Interviewer: The target is the beta-barrel assembly machine subunit BamE from Nitrobacteraceae, possibly a single domain of it: MTRARTVIRIAGAILGLTCAPHAFAQQAPPSLVDTLPRGHYVRSGLAFACVTEAAGKLSHEQFKVLEYSCLRMGPLHVGMGAAALKGELGQPSRQVDGPNGTKVWVYFFGKTNNDPYLAASIWQDKLVAIQVTGRLPEDKFGFNGIALGAAAEDVTKQLGKPMVVRPSSEPNTDLWSYQPWTFSVEISSGRVTSIRVADPKFN

The starting binder is a nanobody: EVQLVESGGGLVQAGESLRLSCAASGSGYYIFFMGWYRQPPGKQREGVAAITYNGRTTYAESVKGRFAISKANAKNTVYLQMNSLRPEDTAVYYCKVYALNNEYWGQGTQVTVSS

The two are predicted to dock like this:
Amino acid sequence: MTRARTVIRIAGAILGLTCAPHAFAQQAPPSLVDTLPRGHYVRSGLAFACVTEAAGKLSHEQFKVLEYSCLRMGPLHVGMGAAALKGELGQPSRQVDGPNGTKVWVYFFGKTNNDPYLAASIWQDKLVAIQVTGRLPEDKFGFNGIALGAAAEDVTKQLGKPMVVRPSSEPNTDLWSYQPWTFSVEISSGRVTSIRVADPKFN
Amino acid sequence: EVQLVESGGGLVQAGESLRLSCAASGSGYYIFFMGWYRQPPGKQREGVAAITYNGRTTYAESVKGRFAISKANAKNTVYLQMNSLRPEDTAVYYCKVYALNNEYWGQGTQVTVSS
């Protein structure tokens, strides 16, 4: 039985329901990104830095890709393999075709249109974007100290003023973009209703 | 522990160019970003441009298209190319780096643009 006719929104797109078969024929070796210590974005003026308390233990190659350790929501990070994602969240509630040749794994956290959901965008068996959306608070899939339902003021305290604000496709909703960094939030009625992080190379 | 050596300031006429440079001393640490701030006479310090370790750049709106930030990774050095200078660009320019879980600031270099 499908969830009542929820339109799944991925930043800049509206996805219809489809269920396509898939095959997981590939082994994914551990990537360099999977070895990274946990990172956290720090805003400094016009820029963000992805920093870690383990900076003194980073190899040069780890430092080059350290930003992936900051592009995380809960147990998920950009660059993780699809098998690891399934290990964390189980089978998706739905799989749909996404933009640019991606597959989107959708996880519903409840049975109503008000309950949050997570969309995991996958390209070539790697997680390239994570988006959590909902009008009810949810705190397992926060980003950089921000969760669904947070006040817009708390977003500015954590991330500073957005670089760009523009209308979202949702009514009465603004997209707060932090370009060239590949995370964004949607704000409706002064509250966070969506959080997205994405692979810099894919966005 | 991080020491910053700034150079390149001076007095120029409107429309001319200057290139600022800032070198971070020492070894054994990673620099997460480098950038430039300025303090115009009687005003608060404001961000001008920044570049991260992976090459991303950001600019204040007032300088986009006229200023360009770049870096030389082997020298831990950041540059600010300032073209089409205007009298309102007159300020003390400060280099900033983020390293060792801290921000480090240069001493500042004066840029004066006469009309």

With residues numbered sequentially along each chain, where does it sit?

Designer: It covers the target's Ser44 to Val51 stretch, nearby Leu58, the helical residues His60, Phe63, Lys64, Leu66 and Glu67, and the loop pair Pro180 and Trp181. All structures and binding outcomes here are computed, not measured. Each trial is compared with the baseline, the best design so far.

Interviewer: Trial 1 combines Tyr30→Lys in CDR1 and Arg56→His in CDR2. What happens?

Designer: Tyr30 lies against the target's Leu58 and Phe63 and hydrogen-bonds to the Leu58 and His60 backbone. Arg56 forms a salt bridge with target Glu67 and rests on Pro180 and Trp181. Predicted binding is greatly reduced. No reliable complex emerges, and either edit could be responsible.

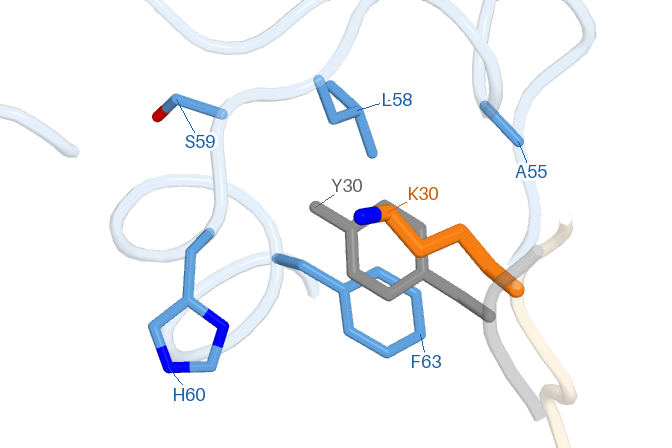
Tyr30→Lys near Leu58, His60 and Phe63, with the old side chain gray, the new one orange and target residues blue. In every panel, a dashed line is a polar contact in that particular model; the discussion ignores those that don't recur across predictions.

Interviewer: What about Asn54→Gln, in CDR2?

Designer: Asn54 hydrogen-bonds to the target's Glu67. Predicted affinity is much higher, so this becomes the baseline. Gln54 gives up that bond and only brushes Phe63 and Lys64, but CDR1 gains packing on target Ala47, Ala49 and His60. The benefit may come from the nanobody settling differently.

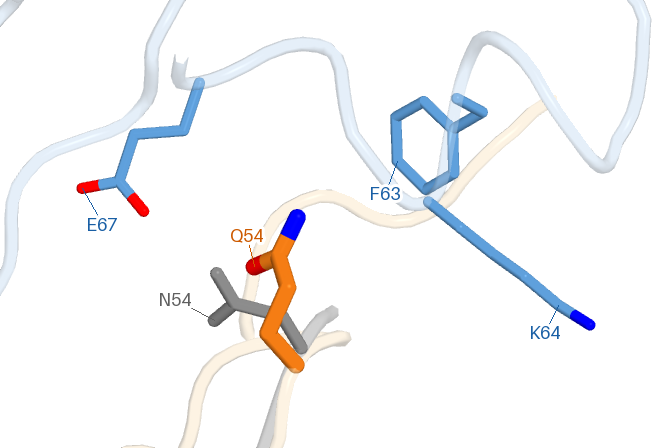
Asn54→Gln beside target Phe63, Lys64 and Glu67.

Interviewer: And Tyr30→Leu?

Designer: Tyr30 now packs against the target's Leu58, His60 and Phe63, with backbone hydrogen bonds from Leu58 through His60. The edit is computed to be strongly unfavorable. Leucine retains only Phe63, probably because it lacks tyrosine's reach, flat ring and hydroxyl.

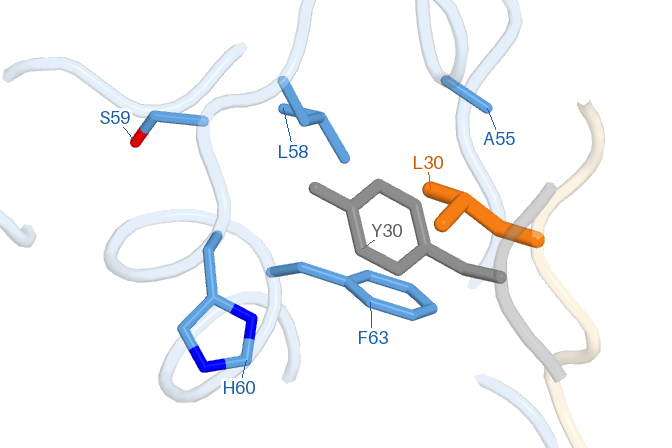
Tyr30→Leu near target Leu58, Ser59, His60 and Phe63.

Interviewer: What does Tyr53→Gly do in CDR2?

Designer: Tyr53 leans on the target's Phe63 and Lys64. Predicted binding is essentially unchanged, and the baseline stays. Glycine hardly reaches Phe63 and CDR1 loses some packing, but binder Gln54 gains a hydrogen bond to the Phe63 backbone, and Tyr37 one to target Ser44. These may offset the missing ring.

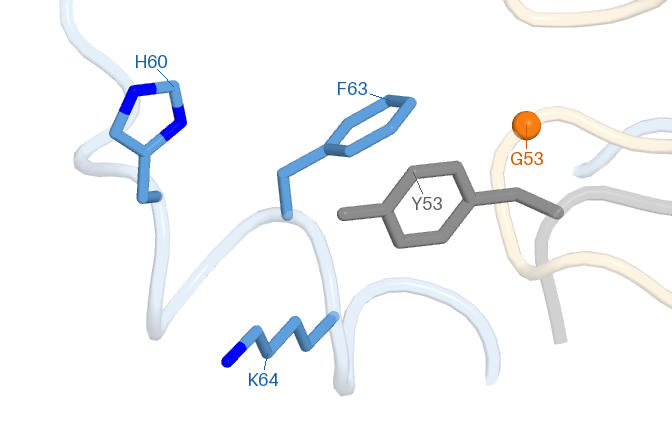
Tyr53→Gly beside target His60, Phe63 and Lys64.

Interviewer: How does Tyr98→Asp fare in CDR3?

Designer: Tyr98 covers the target's Ser44, Ala49 and Val51. By the model, the variant is far less likely to bind. It has no dependable placement, plausibly because a short, charged side chain suits this largely nonpolar strand surface poorly.

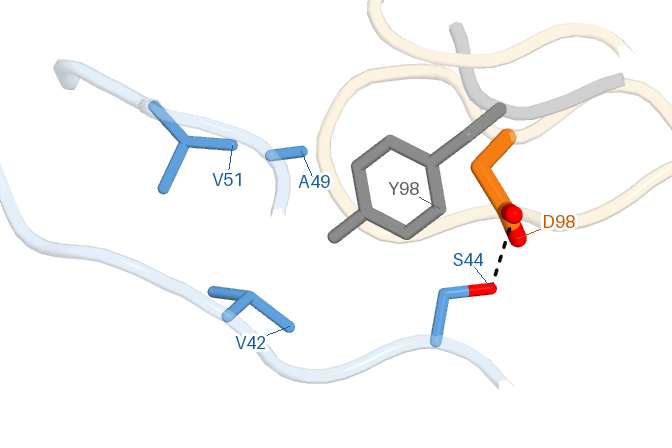
Tyr98→Asp near target Val42, Ser44, Ala49 and Val51.

Interviewer: Trial 6 pairs Phe33→Asn with Tyr53→Val. What follows?

Designer: Phe33, in CDR1, contacts the target's Ser44, Ala47, Phe48 and Ala49, while Tyr53 meets Phe63 and Lys64. The pair is predicted to diminish binding sharply. Asn33 keeps only Ala49, Val53 makes no consistent contact, and binder Tyr30 loses its hydrogen bonds. Poorer nonpolar coverage is a likely cause, though neither edit is isolated.

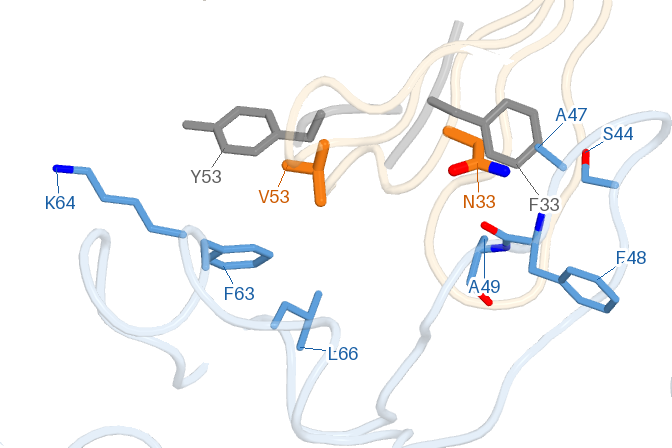
Phe33→Asn and Tyr53→Val with target Ala47, Phe48, Ala49, Phe63 and Lys64.

Interviewer: And Phe33→Tyr alone?

Designer: That adds a hydroxyl to the ring lying across target Ser44 and Ala47 to Ala49. Predicted affinity is much lower. Tyr33 hydrogen-bonds to Ser44 but loses Ala47 and Phe48, and neighboring CDR1 contacts slip. Accommodating the hydroxyl may pull the ring out of place.

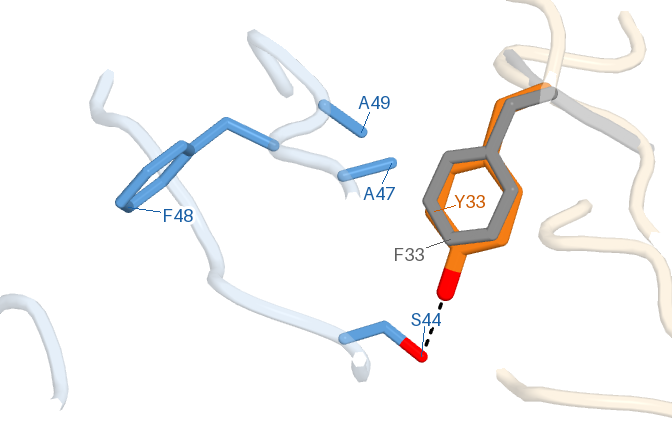
Phe33→Tyr against target Ser44, Ala47, Phe48 and Ala49.

Interviewer: What about Phe33→Val with Ala50→Leu?

Designer: Phe33 has those same partners, and the binder's Ala50, in CDR2, just grazes target Leu46 and Ala47. Together the edits are computed to be very unfavorable. Leu50 packs against Gly45, Leu46 and Ala47, but Val33 holds only Ala49. Valine may be too short, leucine may crowd the interface, or both.

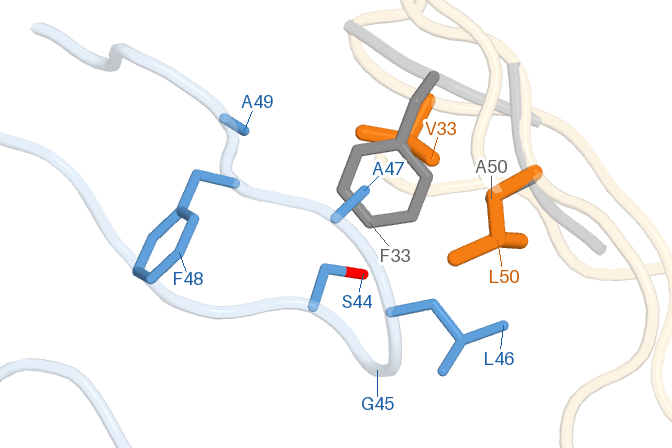
Phe33→Val and Ala50→Leu along the target stretch from Ser44 to Ala49.

Interviewer: Trial 9 is Glu103→Thr, in CDR3. What is the result?

Designer: Glu103 hydrogen-bonds to the target's Ser44. Predicted binding is heavily reduced. Threonine finds no lasting partner, and binder Tyr98 also loses Ser44, while small gains elsewhere do not compensate. Glutamate's long reach probably helps secure this edge.

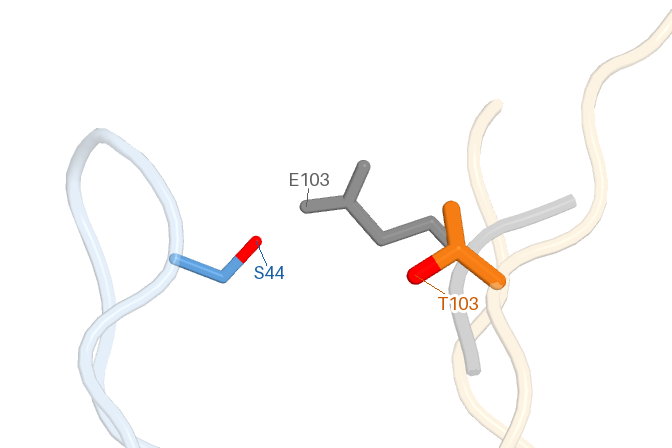
Glu103→Thr near target Ser44.

Interviewer: How about Tyr53→Trp?

Designer: This enlarges the ring resting on target Phe63 and Lys64. Predicted affinity is lower. Tryptophan keeps both partners, but binder Tyr30 loses its hydrogen bonds to the Leu58 and Ser59 backbone. In this baseline, the extra bulk may disturb CDR1.

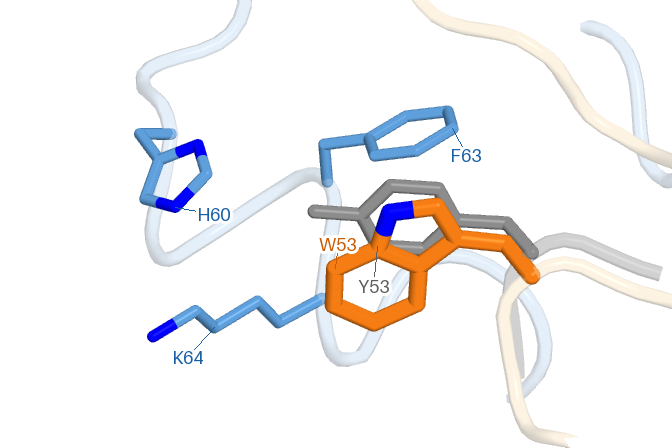
Tyr53→Trp beside target His60, Phe63 and Lys64.

Interviewer: And Tyr30→Asp together with Tyr53→Ile?

Designer: Both tyrosines touch the target's Phe63, with Tyr30 also reaching Leu58 through His60, and Tyr53 reaching Lys64. The model makes this variant much less likely to bind. It yields no trustworthy arrangement. Losing Tyr30 is a reasonable suspect, given the leucine result, but isoleucine may contribute.

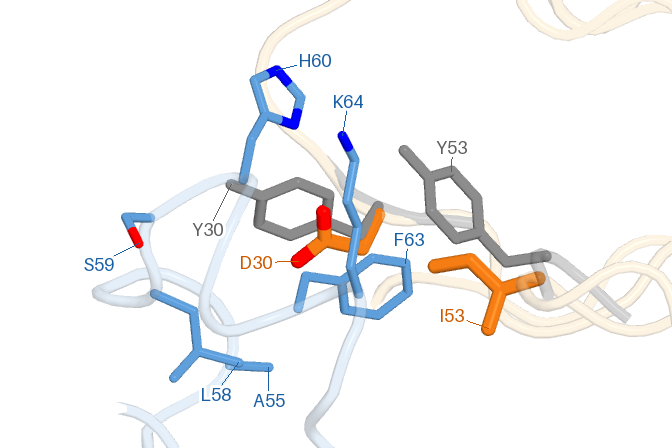
Tyr30→Asp and Tyr53→Ile laid onto the earlier design's pose, near target Leu58, His60, Phe63 and Lys64.

Interviewer: What does Glu103→Tyr give?

Designer: It replaces the carboxylate bonded to target Ser44. The edit is predicted to diminish binding, though less severely than threonine. Tyr103 packs on Ser44 and binder Tyr37 gains hydrogen bonds there, but CDR1 loses packing on target Ala49, Cys50 and His60. A ring seems only a partial substitute for glutamate's bond.

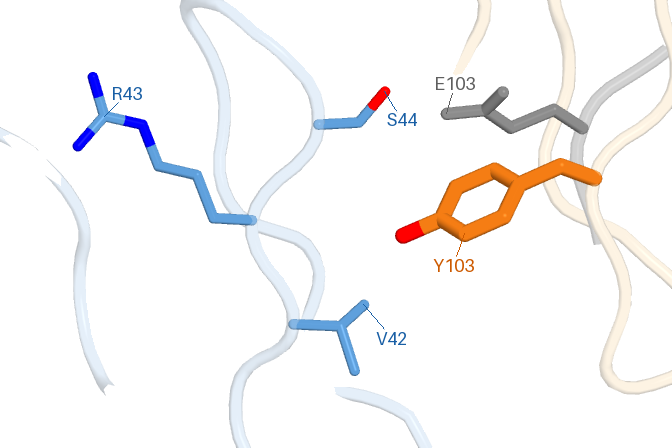
Glu103→Tyr near target Val42, Arg43 and Ser44.

Interviewer: Trial 13 combines Phe33→Ile and Tyr98→Phe. How does it go?

Designer: Both old rings touch the target's Ser44 and Ala49, with Phe33 also on Ala47 and Phe48, and Tyr98 on Val51. Predicted binding is improved, and both edits enter the baseline. Ile33 holds Ala47, Phe48 and Ala49, unlike the other replacements there. Phe98 keeps tyrosine's partners and adds Val42. A better nonpolar fit is plausible, but neither edit can be credited alone.

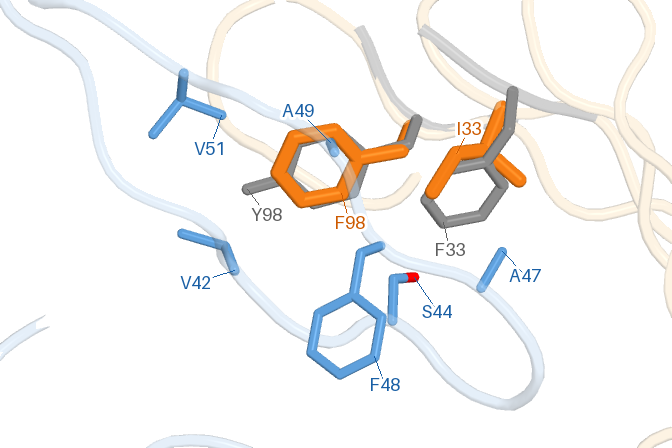
Phe33→Ile and Tyr98→Phe against target Val42, Ser44, Ala47, Phe48, Ala49 and Val51.

Interviewer: What about Phe32→Gln, in CDR1?

Designer: Phe32 sits against the target's Ala49, Cys50, Phe63 and Leu66. The edit is computed to be favorable and is carried forward. Gln32 loses Leu66 but keeps the rest and hydrogen-bonds to the Cys50 backbone. Binder Asn101 now touches target Val51 and bonds to the backbone of target Thr52. These gains apparently outweigh Tyr30's lost bonds to Leu58 and His60, and Phe98's lost contact with Val42.

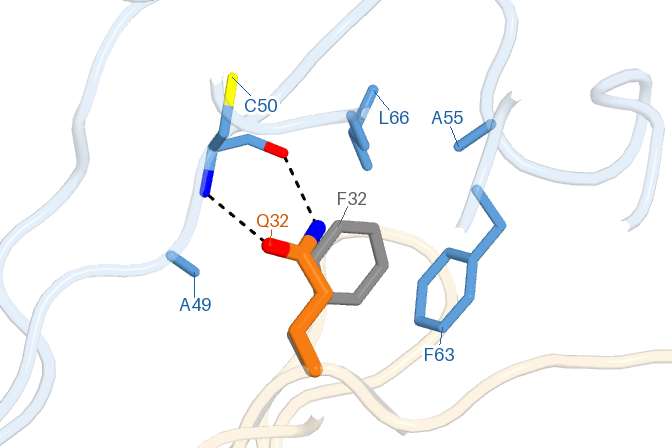
Phe32→Gln among target Ala49, Cys50, Phe63 and Leu66.

Interviewer: And Tyr53→Trp on this baseline?

Designer: Tyr53 still rests on target Phe63 and Lys64. Predicted binding is about the same, so tyrosine stays. Tryptophan touches only Phe63, while binder Phe98 picks up target Ser44. The earlier penalty may be absent because Tyr30 has already shed hydrogen bonds.

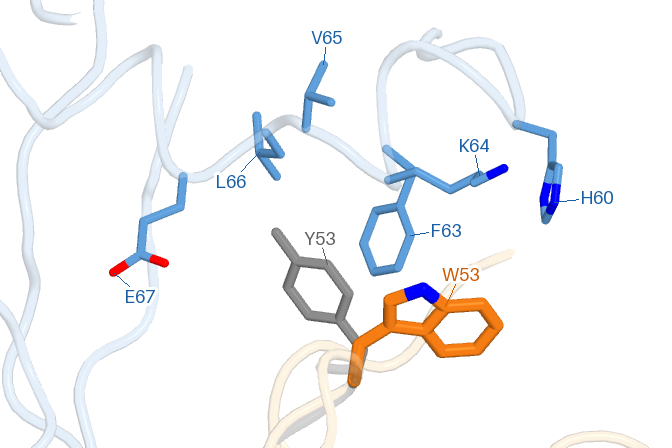
Tyr53→Trp near target His60 and the stretch from Phe63 to Glu67.

Interviewer: Which design comes out best overall?

Designer: The one from trial 14, carrying Phe32→Gln, Phe33→Ile, Asn54→Gln and Tyr98→Phe. Its predicted affinity is much higher than the starting nanobody's, and its interface is modelled with confidence.

Its sequence is: EVQLVESGGGLVQAGESLRLSCAASGSGYYIQIMGWYRQPPGKQREGVAAITYQGRTTYAESVKGRFAISKANAKNTVYLQMNSLRPEDTAVYYCKVFALNNEYWGQGTQVTVSS

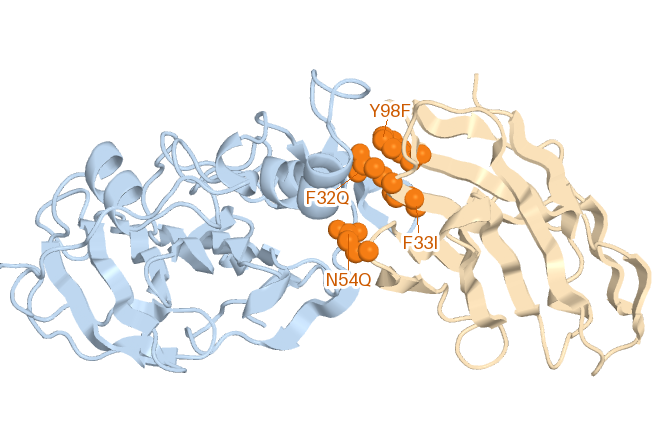
The whole final complex, with the target pale blue, the binder pale orange and side chains that differ from the start as orange spheres.

Interviewer: What does this target want from a binder?

Designer: The predictions favor nonpolar coverage of the target's Ala47 to Val51 strand, supplied by Ile33 and Phe98 together, with hydrogen bonds alongside. Gln32 reaches the Cys50 backbone, Asn101 the backbone of target Thr52, and Lys96 and Glu103 reach Ser44. They also favor Tyr30 against His60 and Phe63, and glutamine over asparagine at binder position 54.

On the other flank, binder Arg56 pairs with Glu67 and joins binder Thr52 and Thr58 against Trp181, although none of these is varied alone. Binder position 53 tolerates glycine, and tryptophan in one setting, without a predicted gain.

The predictions argue against replacing Tyr30 or Glu103, putting aspartate at position 98, or adding a hydroxyl to the ring at position 33. Smaller residues there, asparagine and valine, also fare poorly, though only in paired edits.